# Fitting a Helical Minibinder to a GNAT Acetyltransferase

A surface rich in alanine, glycine and proline offers a binder little to grip beyond small nonpolar groups and exposed backbone. This is the problem posed by a helix and its adjoining loop in the target, an acetyltransferase (GNAT) family protein from *Palleronia salina*. All structures and binding effects described here are computed, not measured.

Target sequence: MTDSLSTISEPSDDQLPLVVEMAFAMRAERGEPAPALTAGALRDRLHGDDAPRLFCAVINPGSTGYVLFQDTFDPASFLPGTHLCDIYVRPEARRHGLGQRLLQHVIDHARARRRNFVWWATASDNGPMLALTEAMGGRHGEIRSCAIVL

Starting minibinder, 93 residues: SREAEDYINRAVREFERALRDYARRHRDDPDAIYDYIKREYARLHRRIYRYLQRNGDESDYKFAYRRTGQASQLAQYYKSIASELKRELRRRS

Co-folded model of the target and the binder:
């Protein structure tokens, strides 16, 4: 294990600015707008009870990656699940299995909370994420994402 | 705040202008355009984040979200043009 000293845990409040920084970096890499996420707002959602319940974990030491994930529900199966919102590893820490460890953390968290699935969307050209999905026994398909901003 | 919105607008407008100029000058080099967008969009995000961390409140973060959304649309437009050009150059070679 090339990174056996790394751990994944809930962020301390002191780490939340680093999560926000990584969220900006992740979205820049994906060509997305800068997120409207602040450390204060993130802290409030992580410590509060607002639905959907939001969770966060970071890689230690060094805050080299993070996940954000939340409760969801699938009406078709009528089962509760987990929606993986953000998964990111800093470029200099990549290719050491940390992305797989982050996703495994989300899966373990979901199982402990009696969730029945973990789902996420990714760009069709996101080869690394698609490969990770397959490596961990998941499946993927193409859909068109649609939204109306209110 | 008005100061934060002005800063964000200037930063994004500088990015947008520079992108248009770069794409025009390098219209025959789609890989250069892709690399430019990747580098400079990341720089824009870092610049905005550093400013907001020191100077911005929640409403300023929301403003940045909306304003960089416009920049994202412009960047995507030039990515699609570069992708089309790259396919055309392959057919000719």
């Amino acid at each position: 294990m090339t990174d056996s000293l790394s751990t994944i845990s809930e962020p301390s409040d002191d780490q939340l600015p680093l999560v926000v920084e990584m969220a900006f970096a992740m979205r820049a890499e994906r060509g997305e707008p800068a997120p409207a996420l602040t450390a204060g707002a993130l802290r409030d959602r992580l410590h509060g009870d607002d639905a959907p319940r939001l969770f966060c974990a970071v890689i230690n030491p060094g805050s080299t990656g993070y996940v954000l994930f939340q409760d969801t529900f699938d009406p078709a199966s009528f089962l509760p699940g987990t929606h993986l919102c953000d998964i990111y590893v800093r470029p200099e820490a990549r290719r050491h299995g940390l992305g797989q460890r982050l996703l495994q953390h989300v899966i373990d968290h979901a199982r402990a909370r009696r969730r029945n699935f973990v789902w996420w969307a990714t760009a069709s050209d996101n080869g690394p994420m698609l490969a990770l999905t397959e490596a961990m026994g998941g499946r993927h398909g193409e859909i068109r994402s649609c939204a109306i901003v209110l | 705040s008005r100061e934060a919105e002005d800063y964000i607008n200037r930063a994004v407008r500088e990015f947008e202008r520079a992108l248009r100029d770069y794409a025009r000058r390098h219209r025959d080099d789609p890989d250069a355009i892709y690399d430019y967008i990747k580098r400079e969009y990341a720089r824009l995000h870092r610049r905005i984040y550093r400013y907001l961390q020191r100077n911005g409140d929640e409403s300023d973060y929301k403003f940045a979200y909306r304003r960089t959304g416009q920049a994202s649309q412009l960047a995507q437009y030039y990515k699609s043009i570069a992708s089309e050009l790259k396919r055309e150059l392959r057919r000719r070679s």

Binder helices 2 and 3 face the target helix bearing F24 and A28 and the loop from G31 to T38. Each mutant is made from, and compared with, the parent, meaning the best design so far. Substitutions are always in the binder.

## 1. H45Y+Y61N

Binder H45, in helix 2, touches target F24, A28 and A34 and hydrogen-bonds to the E32 and A34 backbone. Binder Y61, in helix 3, covers target F24, A36, L37 and T38. Together, the substitutions greatly decrease predicted affinity. No reliable binding mode emerges. Crowding at 45 or lost packing at 61 could contribute, but their effects cannot be separated.

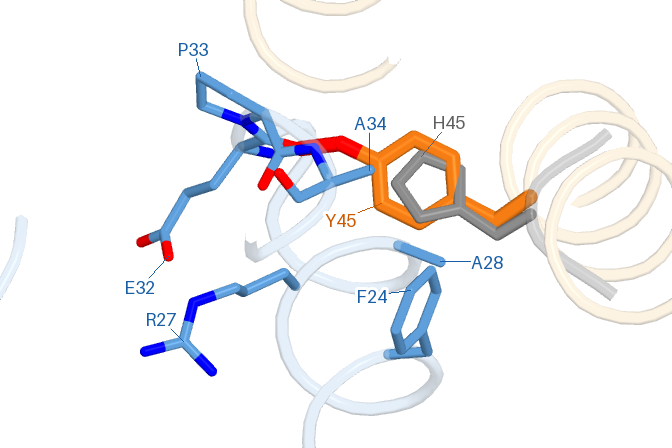
H45Y near target F24, A28, E32 and A34, with the old side chain gray, the new one orange and target residues blue. Each close-up shows one of several predicted models, with close polar atoms joined by dashes; the discussion ignores those that don't recur across predictions.

## 2. Y49L

Y49, in binder helix 2, lies against target V20, E21 and F24 and hydrogen-bonds to the P17 backbone. Y49L is predicted to bind about as well as the parent, which is retained. Leucine still touches target E21 and F24, and binder K62 gains target A36, perhaps offsetting the lost contacts.

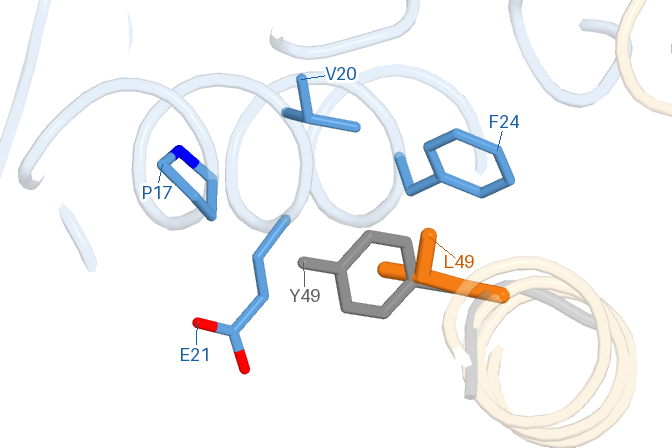
Y49L beside target P17, V20, E21 and F24.

## 3. Y41F

Y41, in binder helix 2, rests on target A28, G31 and E32 and hydrogen-bonds to the E32 backbone. Y41F is expected to make a tighter binder, and the mutant becomes the parent. Phenylalanine keeps the packing without the bond, suggesting that the ring matters more than the hydroxyl.

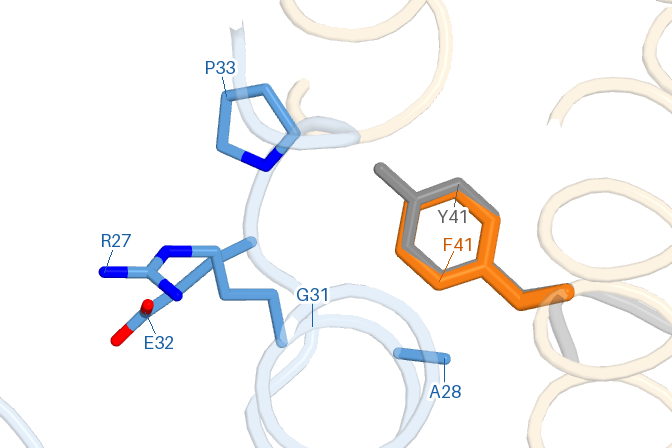
Y41F beside target A28, G31 and E32.

## 4. H45R

Binder H45 sits among target F24, A28, P33 and A34, bonded to the loop backbone. With H45R, predicted binding falls sharply, so histidine stays. The mutant cannot be placed confidently on the target; arginine may be too long, or its charge too costly to bury.

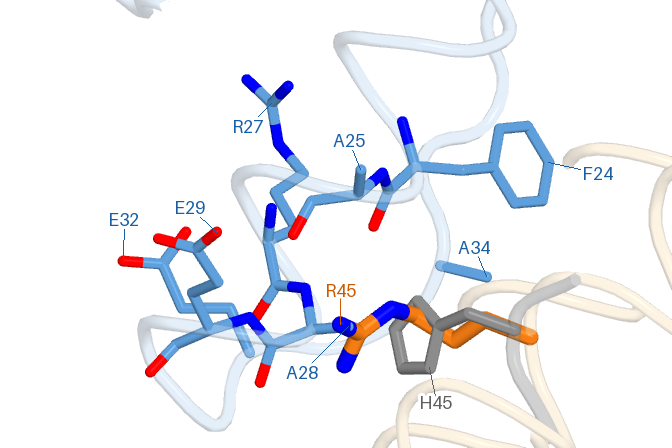
H45R, laid onto the parent's pose, near target F24, A28, E32 and A34.

## 5. F41I

The binder's F41 ring spans target A28, G31 and E32. Following F41I, the modelled binder holds the target more weakly, and F41 stays. Isoleucine reaches only A28. Binder H45 loses its bond to target A34 but gains R27, while binder Y65 gains target P35. A branched chain probably covers the loop less well than a flat ring.

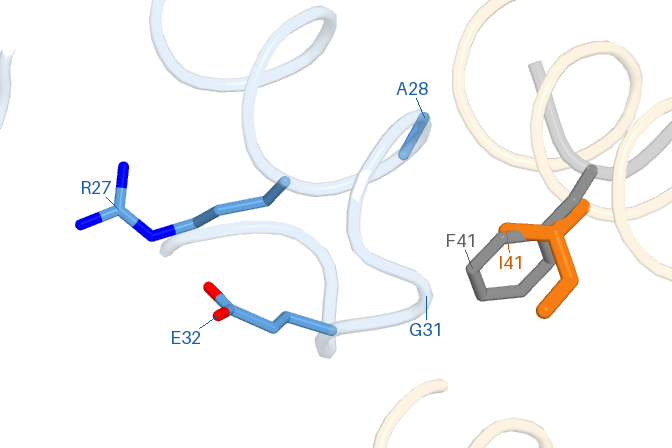
F41I near target A28, G31 and E32.

## 6. F41L

Leucine now replaces the same ring over target A28, G31 and E32. With F41L included, the binder is expected to fall far short of the parent. Leucine touches only G31, although binder S72 gains a bond to the target E32 backbone. Hydrophobicity alone apparently cannot replace aromatic shape, and F41 remains.

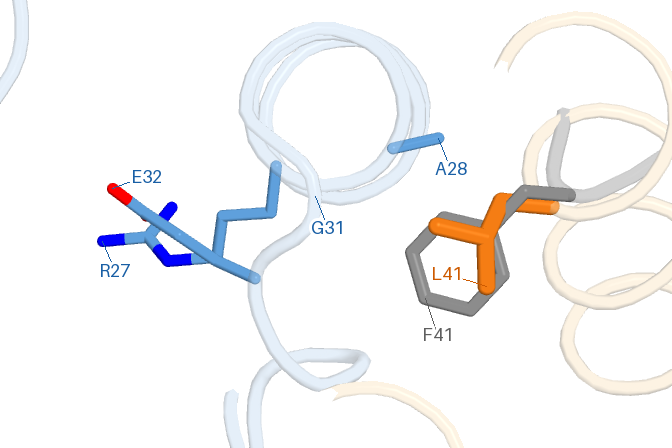
F41L near target A28, G31 and E32.

## 7. F41Y+T68L

Binder F41 meets the start of the target loop; T68, in binder helix 3, touches target P33 and A34 and hydrogen-bonds to the A34 backbone. The pair greatly decreases computed affinity and is discarded. No dependable complex is predicted. Leucine adds bulk and lacks threonine's hydroxyl, a plausible cause, but T68L is not tested alone.

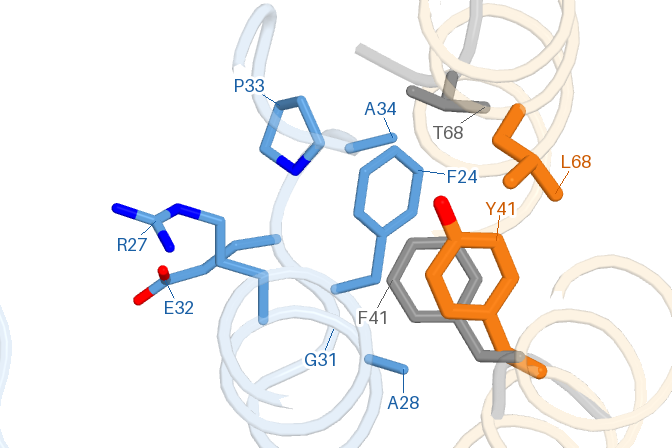
F41Y+T68L near target A28, G31, P33 and A34.

## 8. H45L

Binder H45 combines packing around target F24 and A28 with bonds to the E32 and A34 backbone. H45L is predicted to bind much like the parent and is not adopted. Leucine touches target R27, A28 and A34. Binder Y34 gains a hydrogen bond to target D125 and binder A42 meets target A28, while binder Y49 and Y61 lose some contacts. The gains may balance the losses.

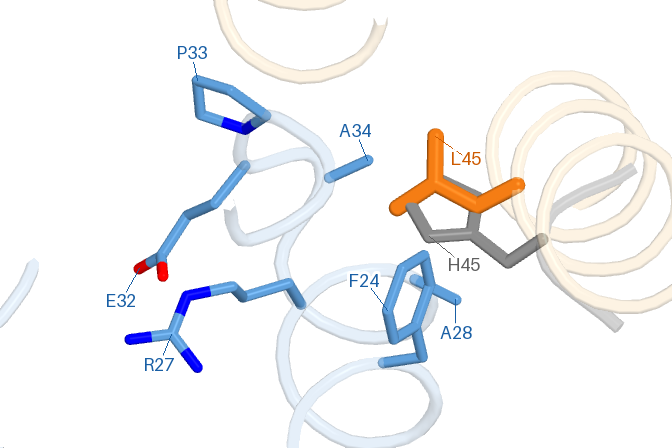
H45L among target F24, R27, A28 and A34.

## 9. Y49I+Q53N

Binder Y49 lies along the target helix, bonded to the P17 backbone; binder Q53, a turn away, grazes the same proline. Y49I+Q53N makes a looser binder in the prediction and is dropped. Isoleucine keeps target V20, E21 and F24, and asparagine brushes E21. The P17 bond disappears, but Y49L tolerates that loss, so the cause is unclear.

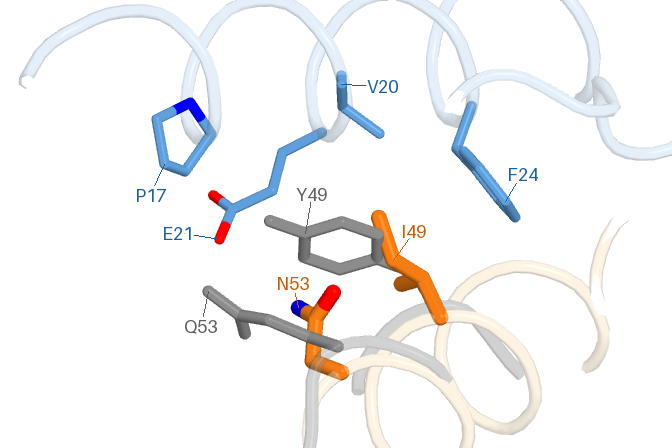
Y49I+Q53N beside target P17, V20, E21 and F24.

## 10. I48L+A75F

I48, in binder helix 2, skims target F24, while A75, in binder helix 3, makes no lasting contact. With I48L+A75F, predicted binding goes up, and both substitutions enter the parent. Leucine has no persistent contact, but phenylalanine settles on target G31. Binder Q76 now hydrogen-bonds to the target R30 and G31 backbone, binder S72 gains target E32, and binder H45 releases target P33. Covering an exposed glycine with a ring may help, though neither substitution is isolated.

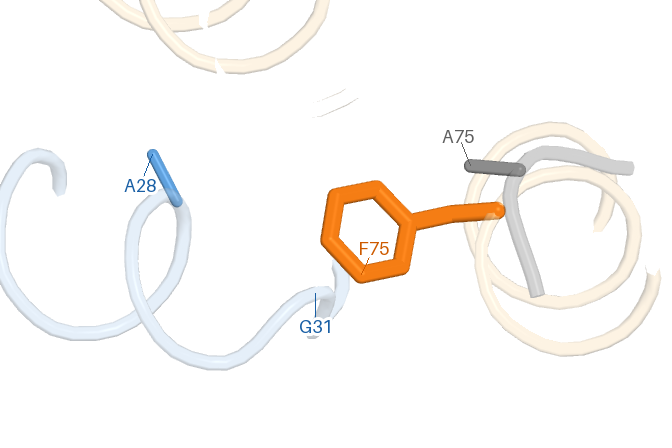
A75F near target A28 and G31.

## 11. L52I

L52, in binder helix 2, lightly touches target F24. Following L52I, the binder is predicted to bind more weakly, so leucine stays. Isoleucine loses even that contact. So small a loss explains little, although branching near the backbone may also suit the helix less well.

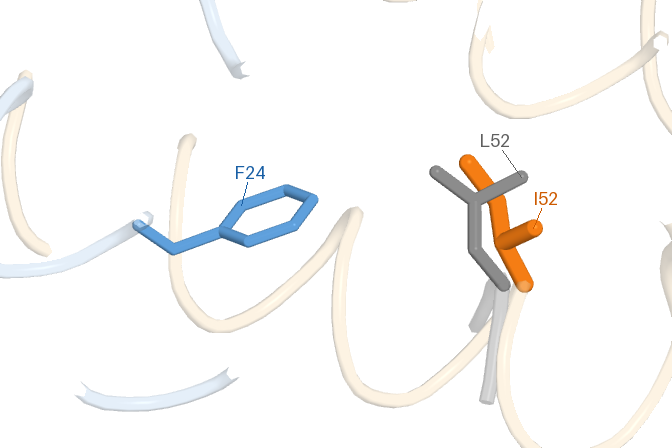
L52I near target F24.

## 12. H45Q

Binder H45 contacts target F24, A28 and A34 and bonds to the loop backbone. With H45Q, the binder is expected to underperform the parent, which is kept. Glutamine preserves the hydrogen bonds but loses F24. Leucine loses F24 without penalty, so the difference may lie in its more nonpolar surface or its compensating contacts.

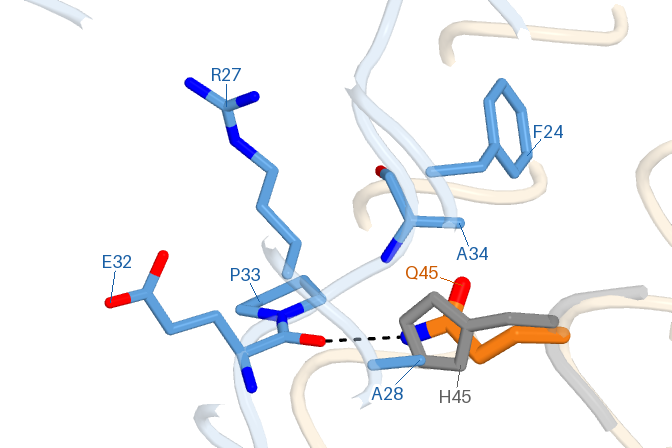
H45Q among target F24, A28, E32 and A34.

## 13. F41Y

This substitution returns a hydroxyl to the ring over target A28, G31 and E32. It scarcely alters predicted affinity, and F41 stays. Tyrosine keeps the packing and regains the E32 backbone bond, which perhaps only repays the cost of removing water from the hydroxyl.

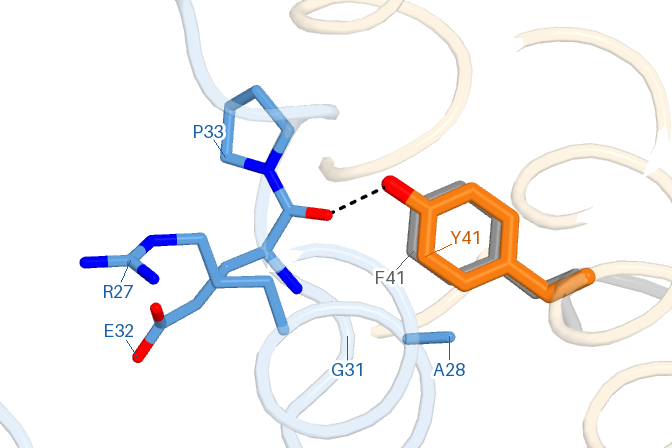
F41Y beside target A28, G31 and E32.

## 14. D6R

D6, in binder helix 1, has no regular target partner. D6R is predicted to bind about the same as the parent and is not kept. Arginine finds no partner either, so the charge reversal is probably too remote to matter.

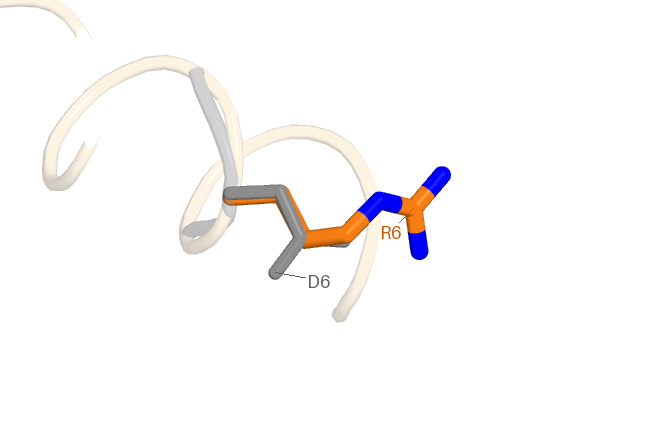
D6R, with no target residue near enough to be drawn.

## 15. E58Y+K79N

In binder helix 3, E58 grazes target T38 and A41, and binder K79 forms a salt bridge with target D125. The pair is expected to make a much looser binder and is discarded. Tyrosine rests on T38, asparagine loses hold of the target, and binder Y61 leaves target A36. The broken salt bridge is a likely contributor, but the added ring could also interfere.

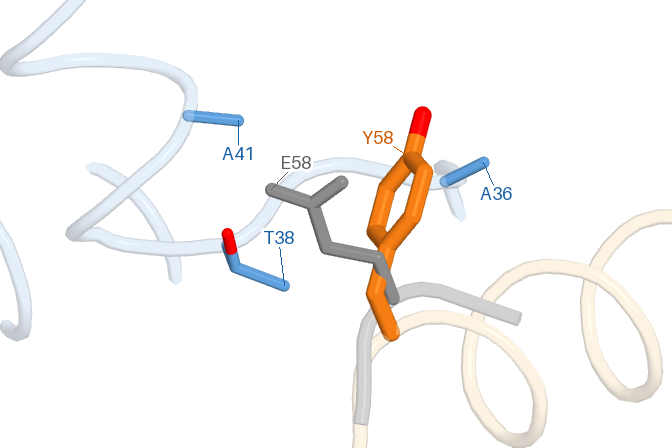
E58Y near target A36, T38 and A41.

## 16. Y61A

Binder Y61 spreads across target F24, A36, L37 and T38. With Y61A, computed binding goes up, and the mutant becomes the parent. Alanine touches only A36, which binder K62 now also reaches. Binder E58 meets target A41, despite nearing the like-charged target D44. Removing bulk may let this end of helix 3 sit closer.

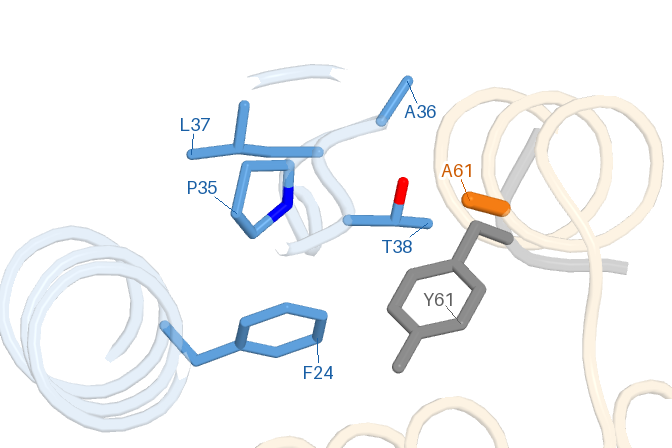
Y61A near target F24, A36, L37 and T38.

## 17. A61L

Binder A61 touches only target A36. Following A61L, modelled binding is weaker, so alanine stays. Leucine adds target T38, and binder Q53 gains that residue and a bond to the target L37 backbone, but binder E58 and K62 lose their contacts. Like tyrosine, leucine may prop the surfaces apart.

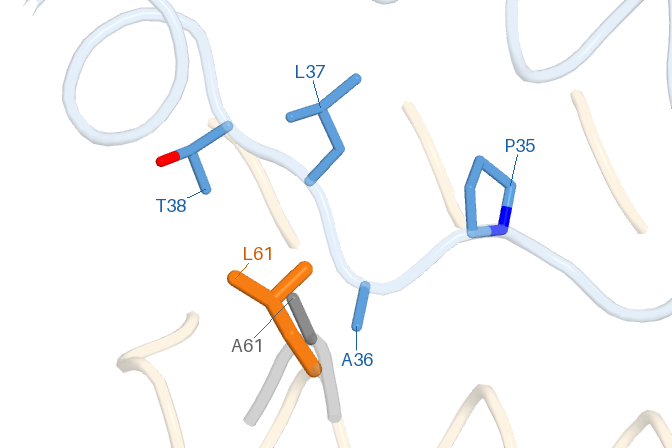
A61L near target A36, L37 and T38.

## 18. F41Y

In the parent carrying A61, binder F41 still covers target A28, G31 and E32. With F41Y, the binder is expected to track the parent closely, and phenylalanine is retained. The E32 backbone bond returns without evident benefit. The contacts do not explain why phenylalanine has an advantage only in the starting background.

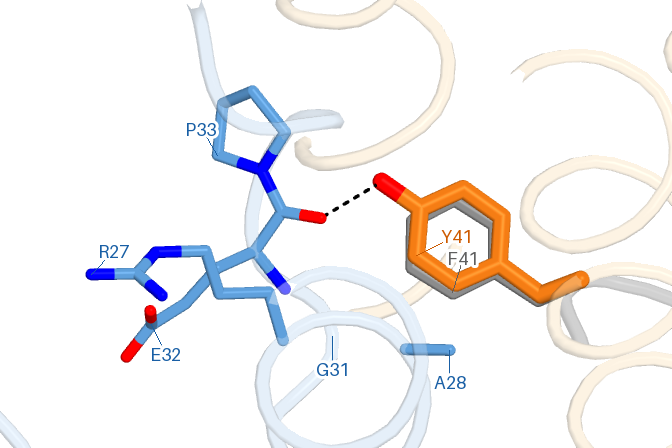
F41Y beside target A28, G31 and E32.

## What the target asks of a binder

The best design carries Y41F+I48L+Y61A+A75F and is predicted to bind far better than the starting minibinder.

Final sequence: SREAEDYINRAVREFERALRDYARRHRDDPDAIYDYIKREFARLHRRLYRYLQRNGDESDAKFAYRRTGQASQLFQYYKSIASELKRELRRRS

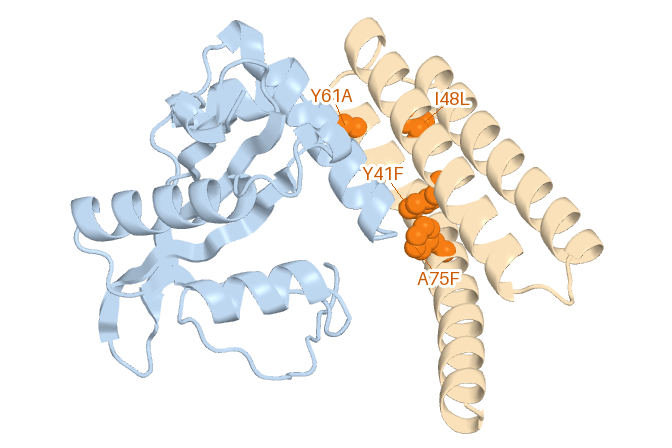
The final complex, with the target pale blue, the binder pale orange and side chains that differ from the start as orange spheres.

On binder helix 2, the predictions favor an aromatic ring at 41 over target A28, G31 and E32, with no need for a hydroxyl. Histidine or leucine serves at binder position 45, tyrosine or leucine at 49, and leucine is preferred to isoleucine at 52.

On binder helix 3, they favor a small residue at 61 and, in combination with L48, phenylalanine at 75. Binder Y65 covers the target loop's prolines, the polar binder residues T68, S72 and Q76 hydrogen-bond to target backbone, and binder K79 pairs with target D125, although these roles are not tested individually.

The predictions disfavor branched aliphatic chains at 41, arginine or glutamine at 45, and bulk at 61, along with the pairs H45Y+Y61N, F41Y+T68L, Y49I+Q53N and E58Y+K79N. Overall, they suggest that a close fit to this helix and loop matters more than an extra contact from any one side chain.